# Nanobody variants against an inorganic diphosphatase

The target was inorganic diphosphatase from Enterococcaceae.

Target sequence: MKQFKVNVTIDRPIGYVDSYQNEYPINYGYVEGIIAQDNEWQDVYLLTDDIISSQVVSANIIAIIVRDDDVEDKWVATTTQTTYSKEDIKKKTNFLEQYFNSSIILLD

Starting nanobody, numbered sequentially along the chain: QLQLVESGGGLVQAGGSMRLSCAASGTISGYMLGWHRQAPGKQRELVAKILNSVSQYDDSVKGRFTISRDNTKNTVYLQMNSLKVEDTAVYYCAAGEFHAGANTYWGQGTQVTVSS

Folding the sequences together gives this model.
């Protein structure tokens, strides 16, 4: 499956702390208008070294995280030319993925 | 629109044990479930959280408190052992999702008072 471009709306920027004291080390958001299997907008992890000055950013979807113990997949996006390995993605998303049995599918 | 109702609080002597229950109005599968507490004059603090089979605890309660859940009863529990006076607080059940725009649902709270 080829990489593709989307507009990501950032809901939880780097440094966000939720009610369960999960700290977000990366930007997290959604793609407005794309409905995931839970009938909500598609959630996206945004991996980037760029300074993000807007709530909505254009990014490439570079991977899909498949959770065996959840109803929906998560997308992984970047704004840079950086190549992320499965190991890189696993480390950066583990703050949430540690609670799930998940695997990573890299896109071409 | 998940509703949460806590029960099981009350008065207990230091060194004693107490079990809190939180009944949910629907399935709790897939939710991050937690117990928070708020002592008089203090901010609400996370005590314990659980999602699937992974649980984590505040350092002040590690080894004394155990969070658990029963998905068939849509209920989450907090077993509190070796209670101390400083554990006195209102205890709140919470449930949340990691979806964008998702809400955290809160119960009304149950008072736990630990006497010396």
């Amino acid at each position: 499956m080829k990489q593709f471009k989307v507009n990501v709306t950032i809901d939880r920027p780097i440094g966000y702390v939720d009610s369960y004291q999960n700290e977000y080390p990366i930007n997290y958001g959604y793609v407005e208008g794309i409905i995931a299997q839970d009938n909500e907008w598609q959630d996206v992890y945004l991996l980037t070294d760029d300074i993000i000055s807007s709530q909505v950013v254009s990014a490439n979807i570079i991977a899909i995280i498949v959770r065996d113990d959840d109803v929906e997949d998560k997308w992984v996006a970047t704004t840079t030319q950086t190549t992320y390995s499965k190991e890189d993605i696993k480390k950066k998303t583990n703050f949430l993925e540690q609670y799930f049995n998940s695997s990573i599918i890299l896109l071409d | 629109q998940l509703q949460l109702v806590e029960s099981g609080g009350g008065l207990v002597q230091a060194g004693g044990s107490m079990r809190l229950s939180c009944a949910a109005s629907g399935t709790i599968s897939g939710y991050m479930l937690g117990w928070h507490r708020q002592a008089p004059g203090k901010q609400r603090e996370l005590v314990a959280k659980i999602l699937n089979s992974v649980s984590q605890y505040d350092d002040s309660v590690k080894g004394r408190f155990t969070i658990s859940r029963d998905n068939t009863k849509n209920t989450v529990y907090l077993q509190m052992n070796s209670l101390k006076v400083e554990d006195t607080a209102v205890y709140y059940c919470a449930a949340g999702e990691f979806h964008a725009g998702a809400n955290t649902y809160w119960g009304q709270g149950t008072q736990v008072t630990v006497s010396s």

Every structure and every effect on binding described here was computed, not measured in an experiment.

## Candidate 1: H99->R

H99->R, in the binder's CDR3 loop, was predicted to be neutral. The histidine had formed hydrogen bonds with target residues D38, D43 and E72. Arginine replaced these with a salt bridge to D38 and contact with the target's E40, while binder F98 picked up target N22. The gains and losses apparently cancelled, and the starting design was kept.

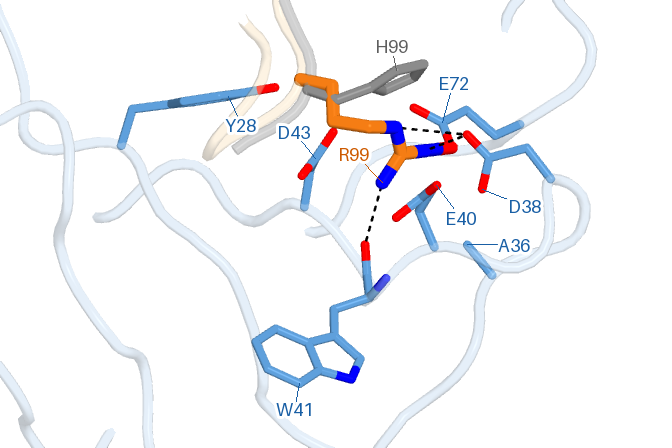
H99->R near target D38, E40, D43 and E72, with the old side chain in gray, the new one in orange and target residues in blue. Here and below, any dashes link polar atoms that lie close in one sampled model; the discussion ignores those that don't recur across predictions.

## Candidate 2: A94->F/T104->N

The predicted effect of A94->F/T104->N, at opposite ends of CDR3, was negative. Both original residues only grazed the target's Y20, and T104 also brushed its S19. The variant could not be placed on the target reliably, so the contacts did not explain the loss, and neither change could be singled out.

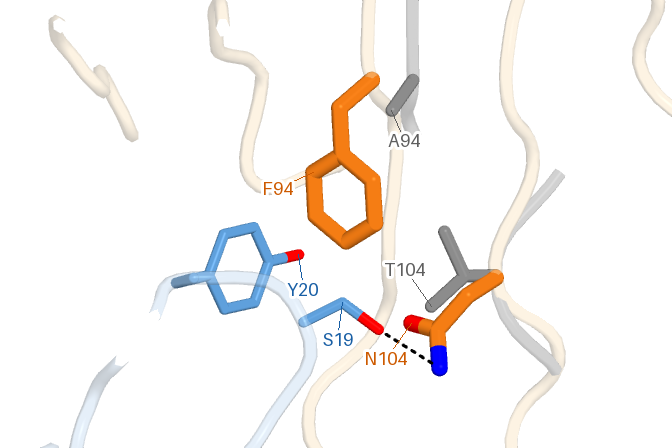
A94->F/T104->N beside target S19 and Y20.

## Candidate 3: N52->Q

In CDR2, N52->Q was predicted to be deleterious. Asparagine had hydrogen-bonded to target D69 and to the backbone of target Y99. Glutamine carries the same amide one carbon farther out, which may have spoiled that fit, though there was no dependable model of the complex to confirm it.

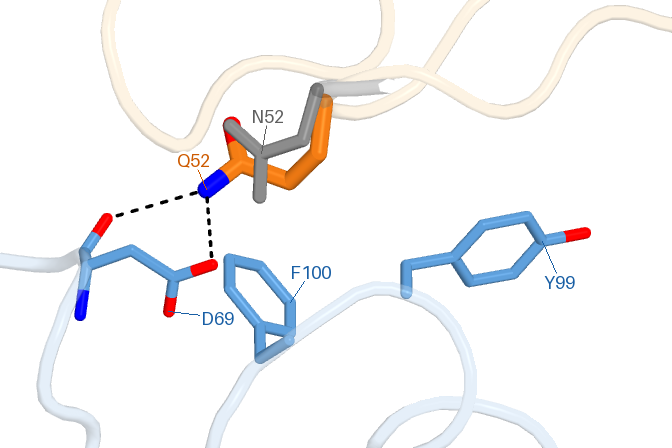
N52->Q with target D69, Y99 and F100.

## Candidate 4: N103->P

The CDR3 change N103->P was predicted to be strongly beneficial. Asparagine had made no consistent contact, whereas proline rested against the target's Y20, and the nanobody shifted its pose. Y20 lost its hydrogen bonds to the backbones of binder M32 and A95 and its packing with binder K49, but gained a bond to the backbone of binder E97. The binder's F98 also reached target Y99 and F100.

Proline restricts the backbone, and its ring sits well against aromatic side chains, so both loop shape and direct contact may have helped. This became the best design so far.

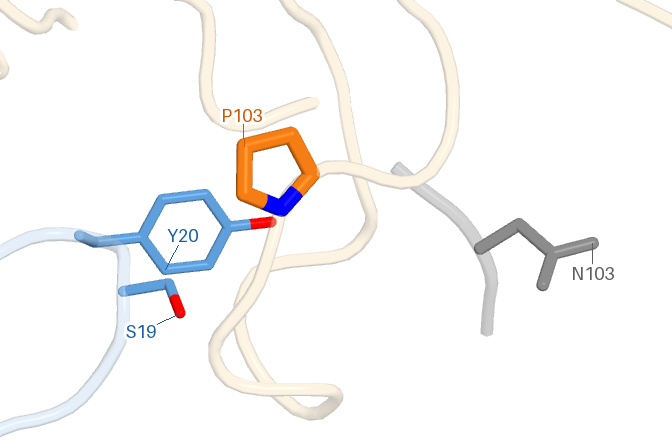
N103->P near target S19 and Y20, with the old binder laid onto the new pose.

## Candidate 5: L51->P

L51->P, in CDR2, had a large negative predicted effect. Leucine had lain against the target's aromatic pair, Y99 and F100, and the variant yielded no trustworthy pose. Proline probably gave up that hydrophobic contact and may also have distorted the backbone.

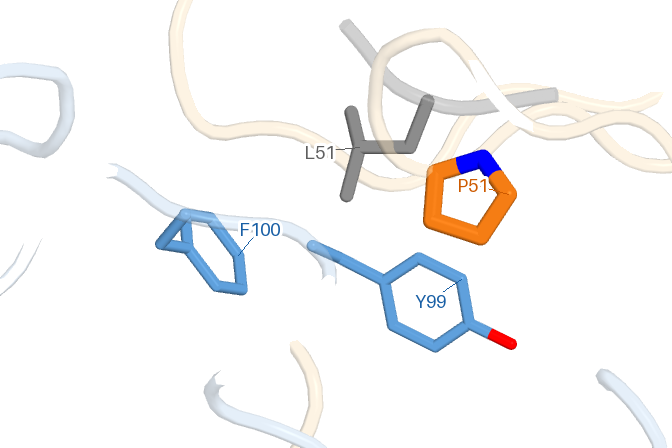
L51->P next to target Y99 and F100.

## Candidate 6: H99->R

Tried again with P103 in place, H99->R was predicted to be beneficial. In this pose, the histidine side chain hydrogen-bonded only to target E72. Arginine formed salt bridges with the target's D38, E40, D43 and E72 and a hydrogen bond to the backbone of its W41, while keeping a backbone bond to its R12.

A long, positive side chain suits such an acidic cluster, apparently enough to offset the like charge of target K74 nearby. The shifted pose may explain why the same change had been neutral earlier. R99 was carried forward with P103.

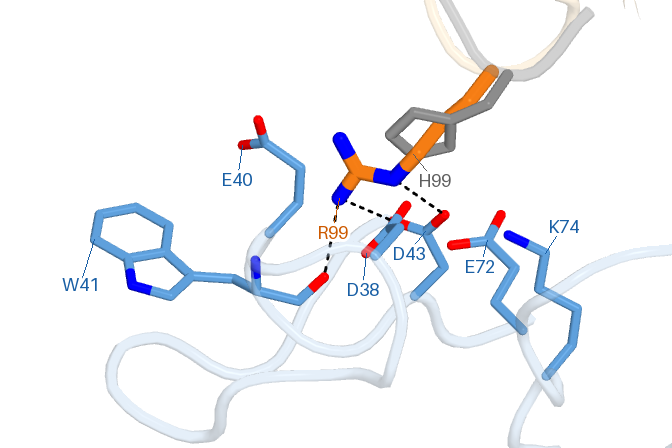
H99->R among target D38, E40, W41, D43, E72 and K74.

## Candidate 7: P103->I

P103->I was predicted to be strongly deleterious. Isoleucine still touched target Y20 and added S19, and the backbones of binder A100 and G101 gained hydrogen bonds to the target. However, binder E97 lost its backbone bond to Y20. Hydrophobic contact alone seemed unable to replace proline's hold on the shape of CDR3.

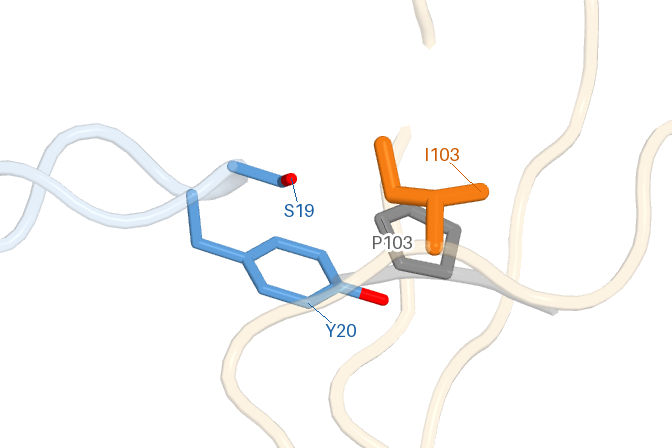
P103->I beside target S19 and Y20.

## Candidate 8: K49->Y

For K49->Y, in CDR2, the predicted effect was strongly negative. Lysine had hydrogen-bonded to the target's N22, Y99 and Y20 backbone. Tyrosine kept the last two bonds and packed against both residues, but dropped N22. Binder Q56 also lost its bonds to target Q98 and Y99, and binder L46 lost touch with target Q21, suggesting that the bulky ring disturbed its surroundings.

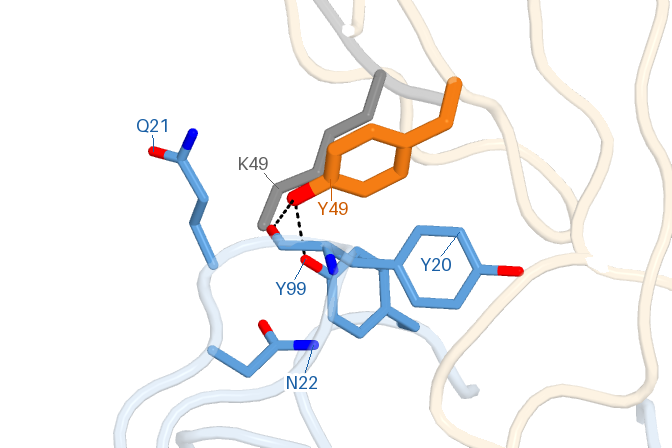
K49->Y with target Y20, Q21, N22 and Y99.

## Candidate 9: P103->L

A large negative effect was predicted for P103->L. Unlike proline, leucine found no steady contact with the target. Binder M32, H36 and K49 gained contacts with target S19 or Y20, but the backbone bonds from binder E97 and G101 to that same loop disappeared, as did the bond from binder Q56 to target Q98. This again suggested that proline positioned CDR3.

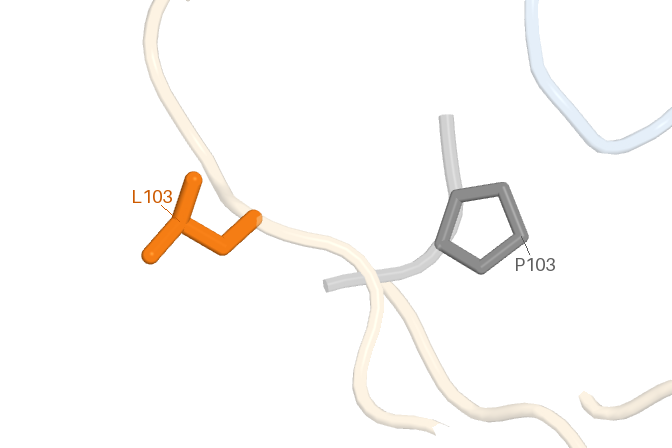
P103->L, with the old binder laid onto the new pose.

## Candidate 10: L51->S

L51->S was predicted to be highly deleterious, and no reliable arrangement of the complex emerged. Small, polar serine is a poor substitute for leucine against the rings of target Y99 and F100. Since serine and proline both fared badly, lost hydrophobic contact was the simplest shared explanation.

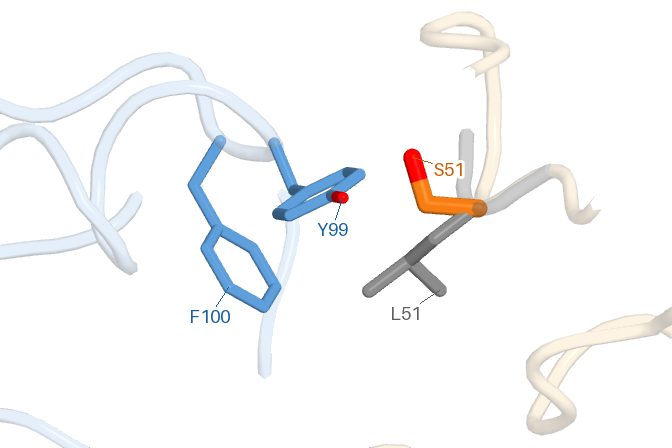
L51->S near target Y99 and F100, with the variant laid onto the earlier design's pose.

## Candidate 11: R99->V

The predicted effect of R99->V was strongly negative. Valine preserved the backbone hydrogen bond to target R12, but every salt bridge to the acidic cluster went, along with the bond to target W41. The value of this position therefore seemed to lie in the side chain's reach and charge.

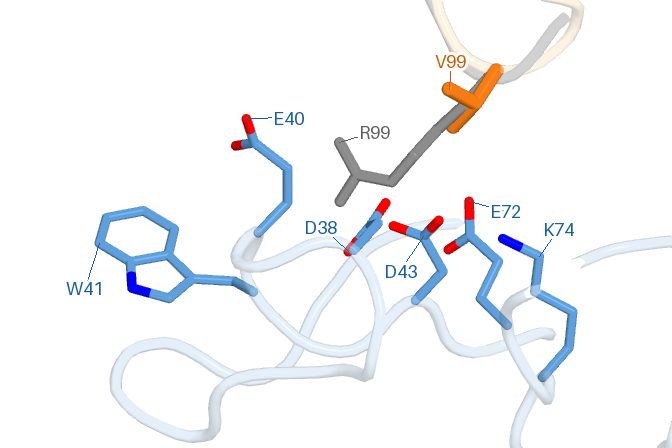
R99->V facing target D38, E40, W41, D43, E72 and K74.

## Candidate 12: N52->K

Back in CDR2, N52->K was predicted to be strongly deleterious. In the best design so far, asparagine hydrogen-bonded to the backbone of target Y99. Lysine bonded instead to the backbone of target D69 and lay against D69 and F100, without forming a salt bridge. These contacts apparently did not make up for the original bond.

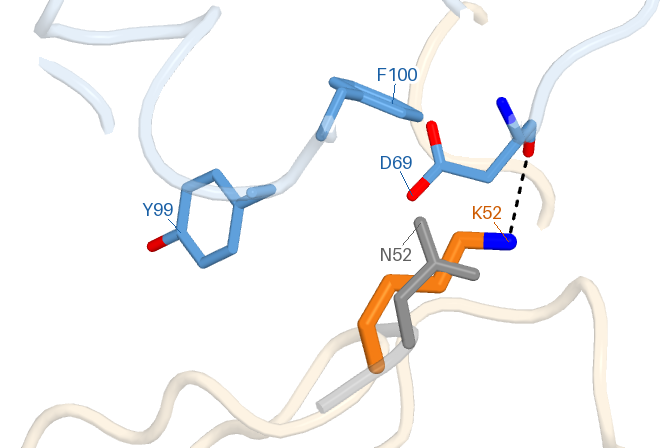
N52->K alongside target D69, Y99 and F100.

## Candidate 13: N52->L

N52->L had a large negative predicted effect. Leucine touched target D69 and F100, but its side chain could not hydrogen-bond to the target's Y99 backbone. Taken with glutamine and lysine, this pointed to a need for a short polar group in just the right place.

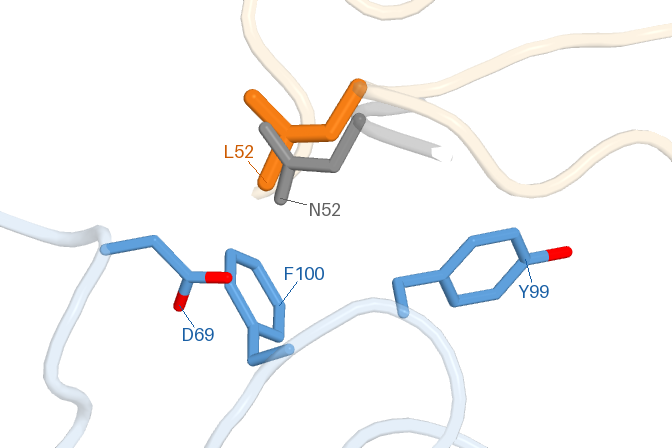
N52->L near target D69, Y99 and F100.

## Candidate 14: R99->S/G101->D

Together, the CDR3 changes R99->S/G101->D were predicted to be highly deleterious, and the pose was uncertain. Arginine had engaged the acidic cluster, and glycine had made a backbone-to-backbone hydrogen bond with target S19. Serine cannot form salt bridges, and aspartate adds bulk and negative charge near an acidic surface. Either change, or both, could have been responsible.

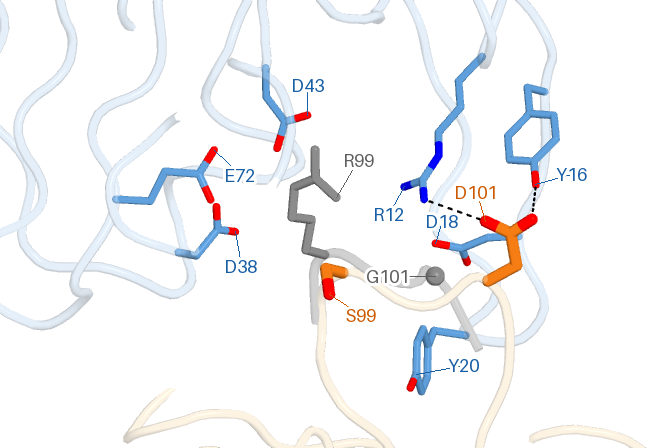
R99->S/G101->D with target R12, D18, Y20, D38, D43 and E72.

## Candidate 15: A100->Y

A100->Y, in CDR3, was predicted to be deleterious. Alanine had only skimmed target R12. Tyrosine gained a hydrogen bond to target E40, and binder K49 gained packing with target Y20, but binder E97 lost its backbone bond to Y20. Fitting in the larger ring may have pulled the loop out of position.

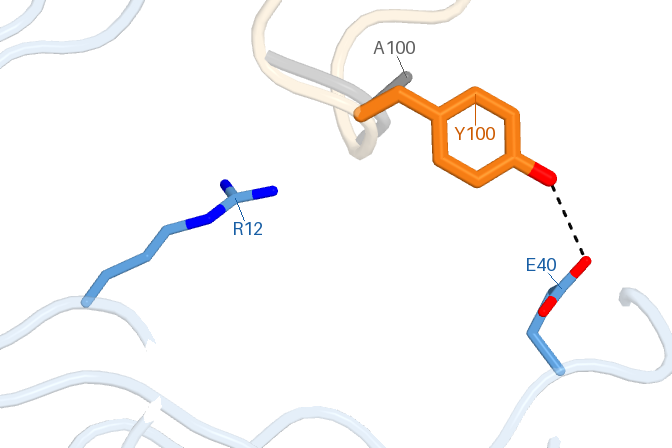
A100->Y beside target R12 and E40.

## Candidate 16: Q56->H/F98->L

The predicted effect of Q56->H/F98->L was positive. In CDR2, histidine kept glutamine's hydrogen bond to target Q98 and traded the bond to target Y99 for packing against it. In CDR3, leucine retained phenylalanine's contacts with target L96 and F100 but no longer touched Y99. A ring against Y99 or a better-fitting hydrophobic side chain might have helped, but neither change was tried alone. Both were kept.

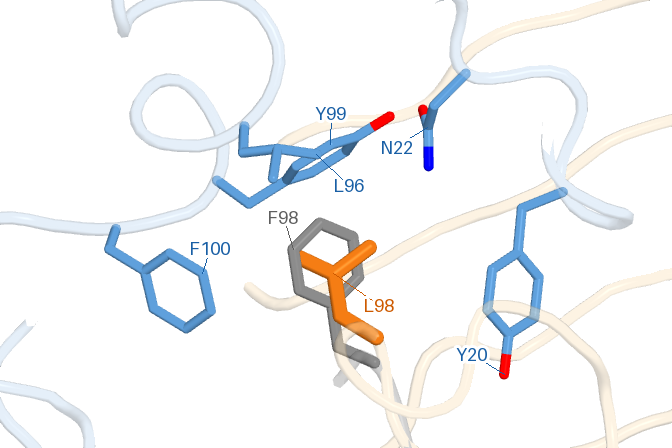
F98->L among target Y20, N22, L96, Y99 and F100.

## The design with Q56->H/F98->L/H99->R/N103->P

Candidate 16 was the best overall, and its four accumulated changes were predicted to be strongly beneficial relative to the starting nanobody.

Final sequence: QLQLVESGGGLVQAGGSMRLSCAASGTISGYMLGWHRQAPGKQRELVAKILNSVSHYDDSVKGRFTISRDNTKNTVYLQMNSLKVEDTAVYYCAAGELRAGAPTYWGQGTQVTVSS

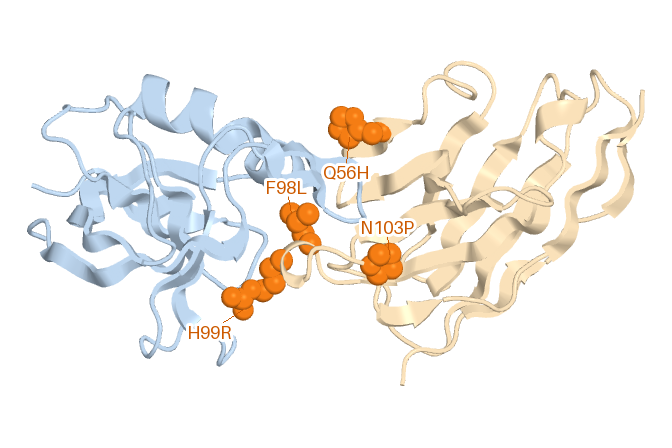
The whole final complex, with the target in pale blue, the binder in pale orange and side chains that differ from the start as orange spheres.

## What this target wants from a binder

At the target's S19 and Y20 loop, the predictions favored proline at binder position 103, with the backbones of binder G96, E97, G101 and A102 supplying hydrogen bonds. Lysine at binder position 49 linked the target's Y20 backbone and N22. At the target's acidic cluster of D38, E40, D43 and E72, they favored a long, positive arginine at binder position 99, though only once P103 was present.

Around the target's L96, Y99 and F100, the preference was for hydrophobic contact edged with polar bonds. On the binder, that meant leucine at 51, supported by M32 and V54, and a short asparagine at 52 to meet the target backbone. Binder H56 and L98 were favored as a pair.

The predictions argued against swapping the binder's P103 for a branched hydrophobic residue, putting serine or proline at 51, using a longer or nonpolar side chain at 52, placing a small uncharged one at 99, or introducing tyrosine at 49 or 100. Several of those changes made new contacts and still lowered predicted binding, so a new contact was best judged against the ones it displaced.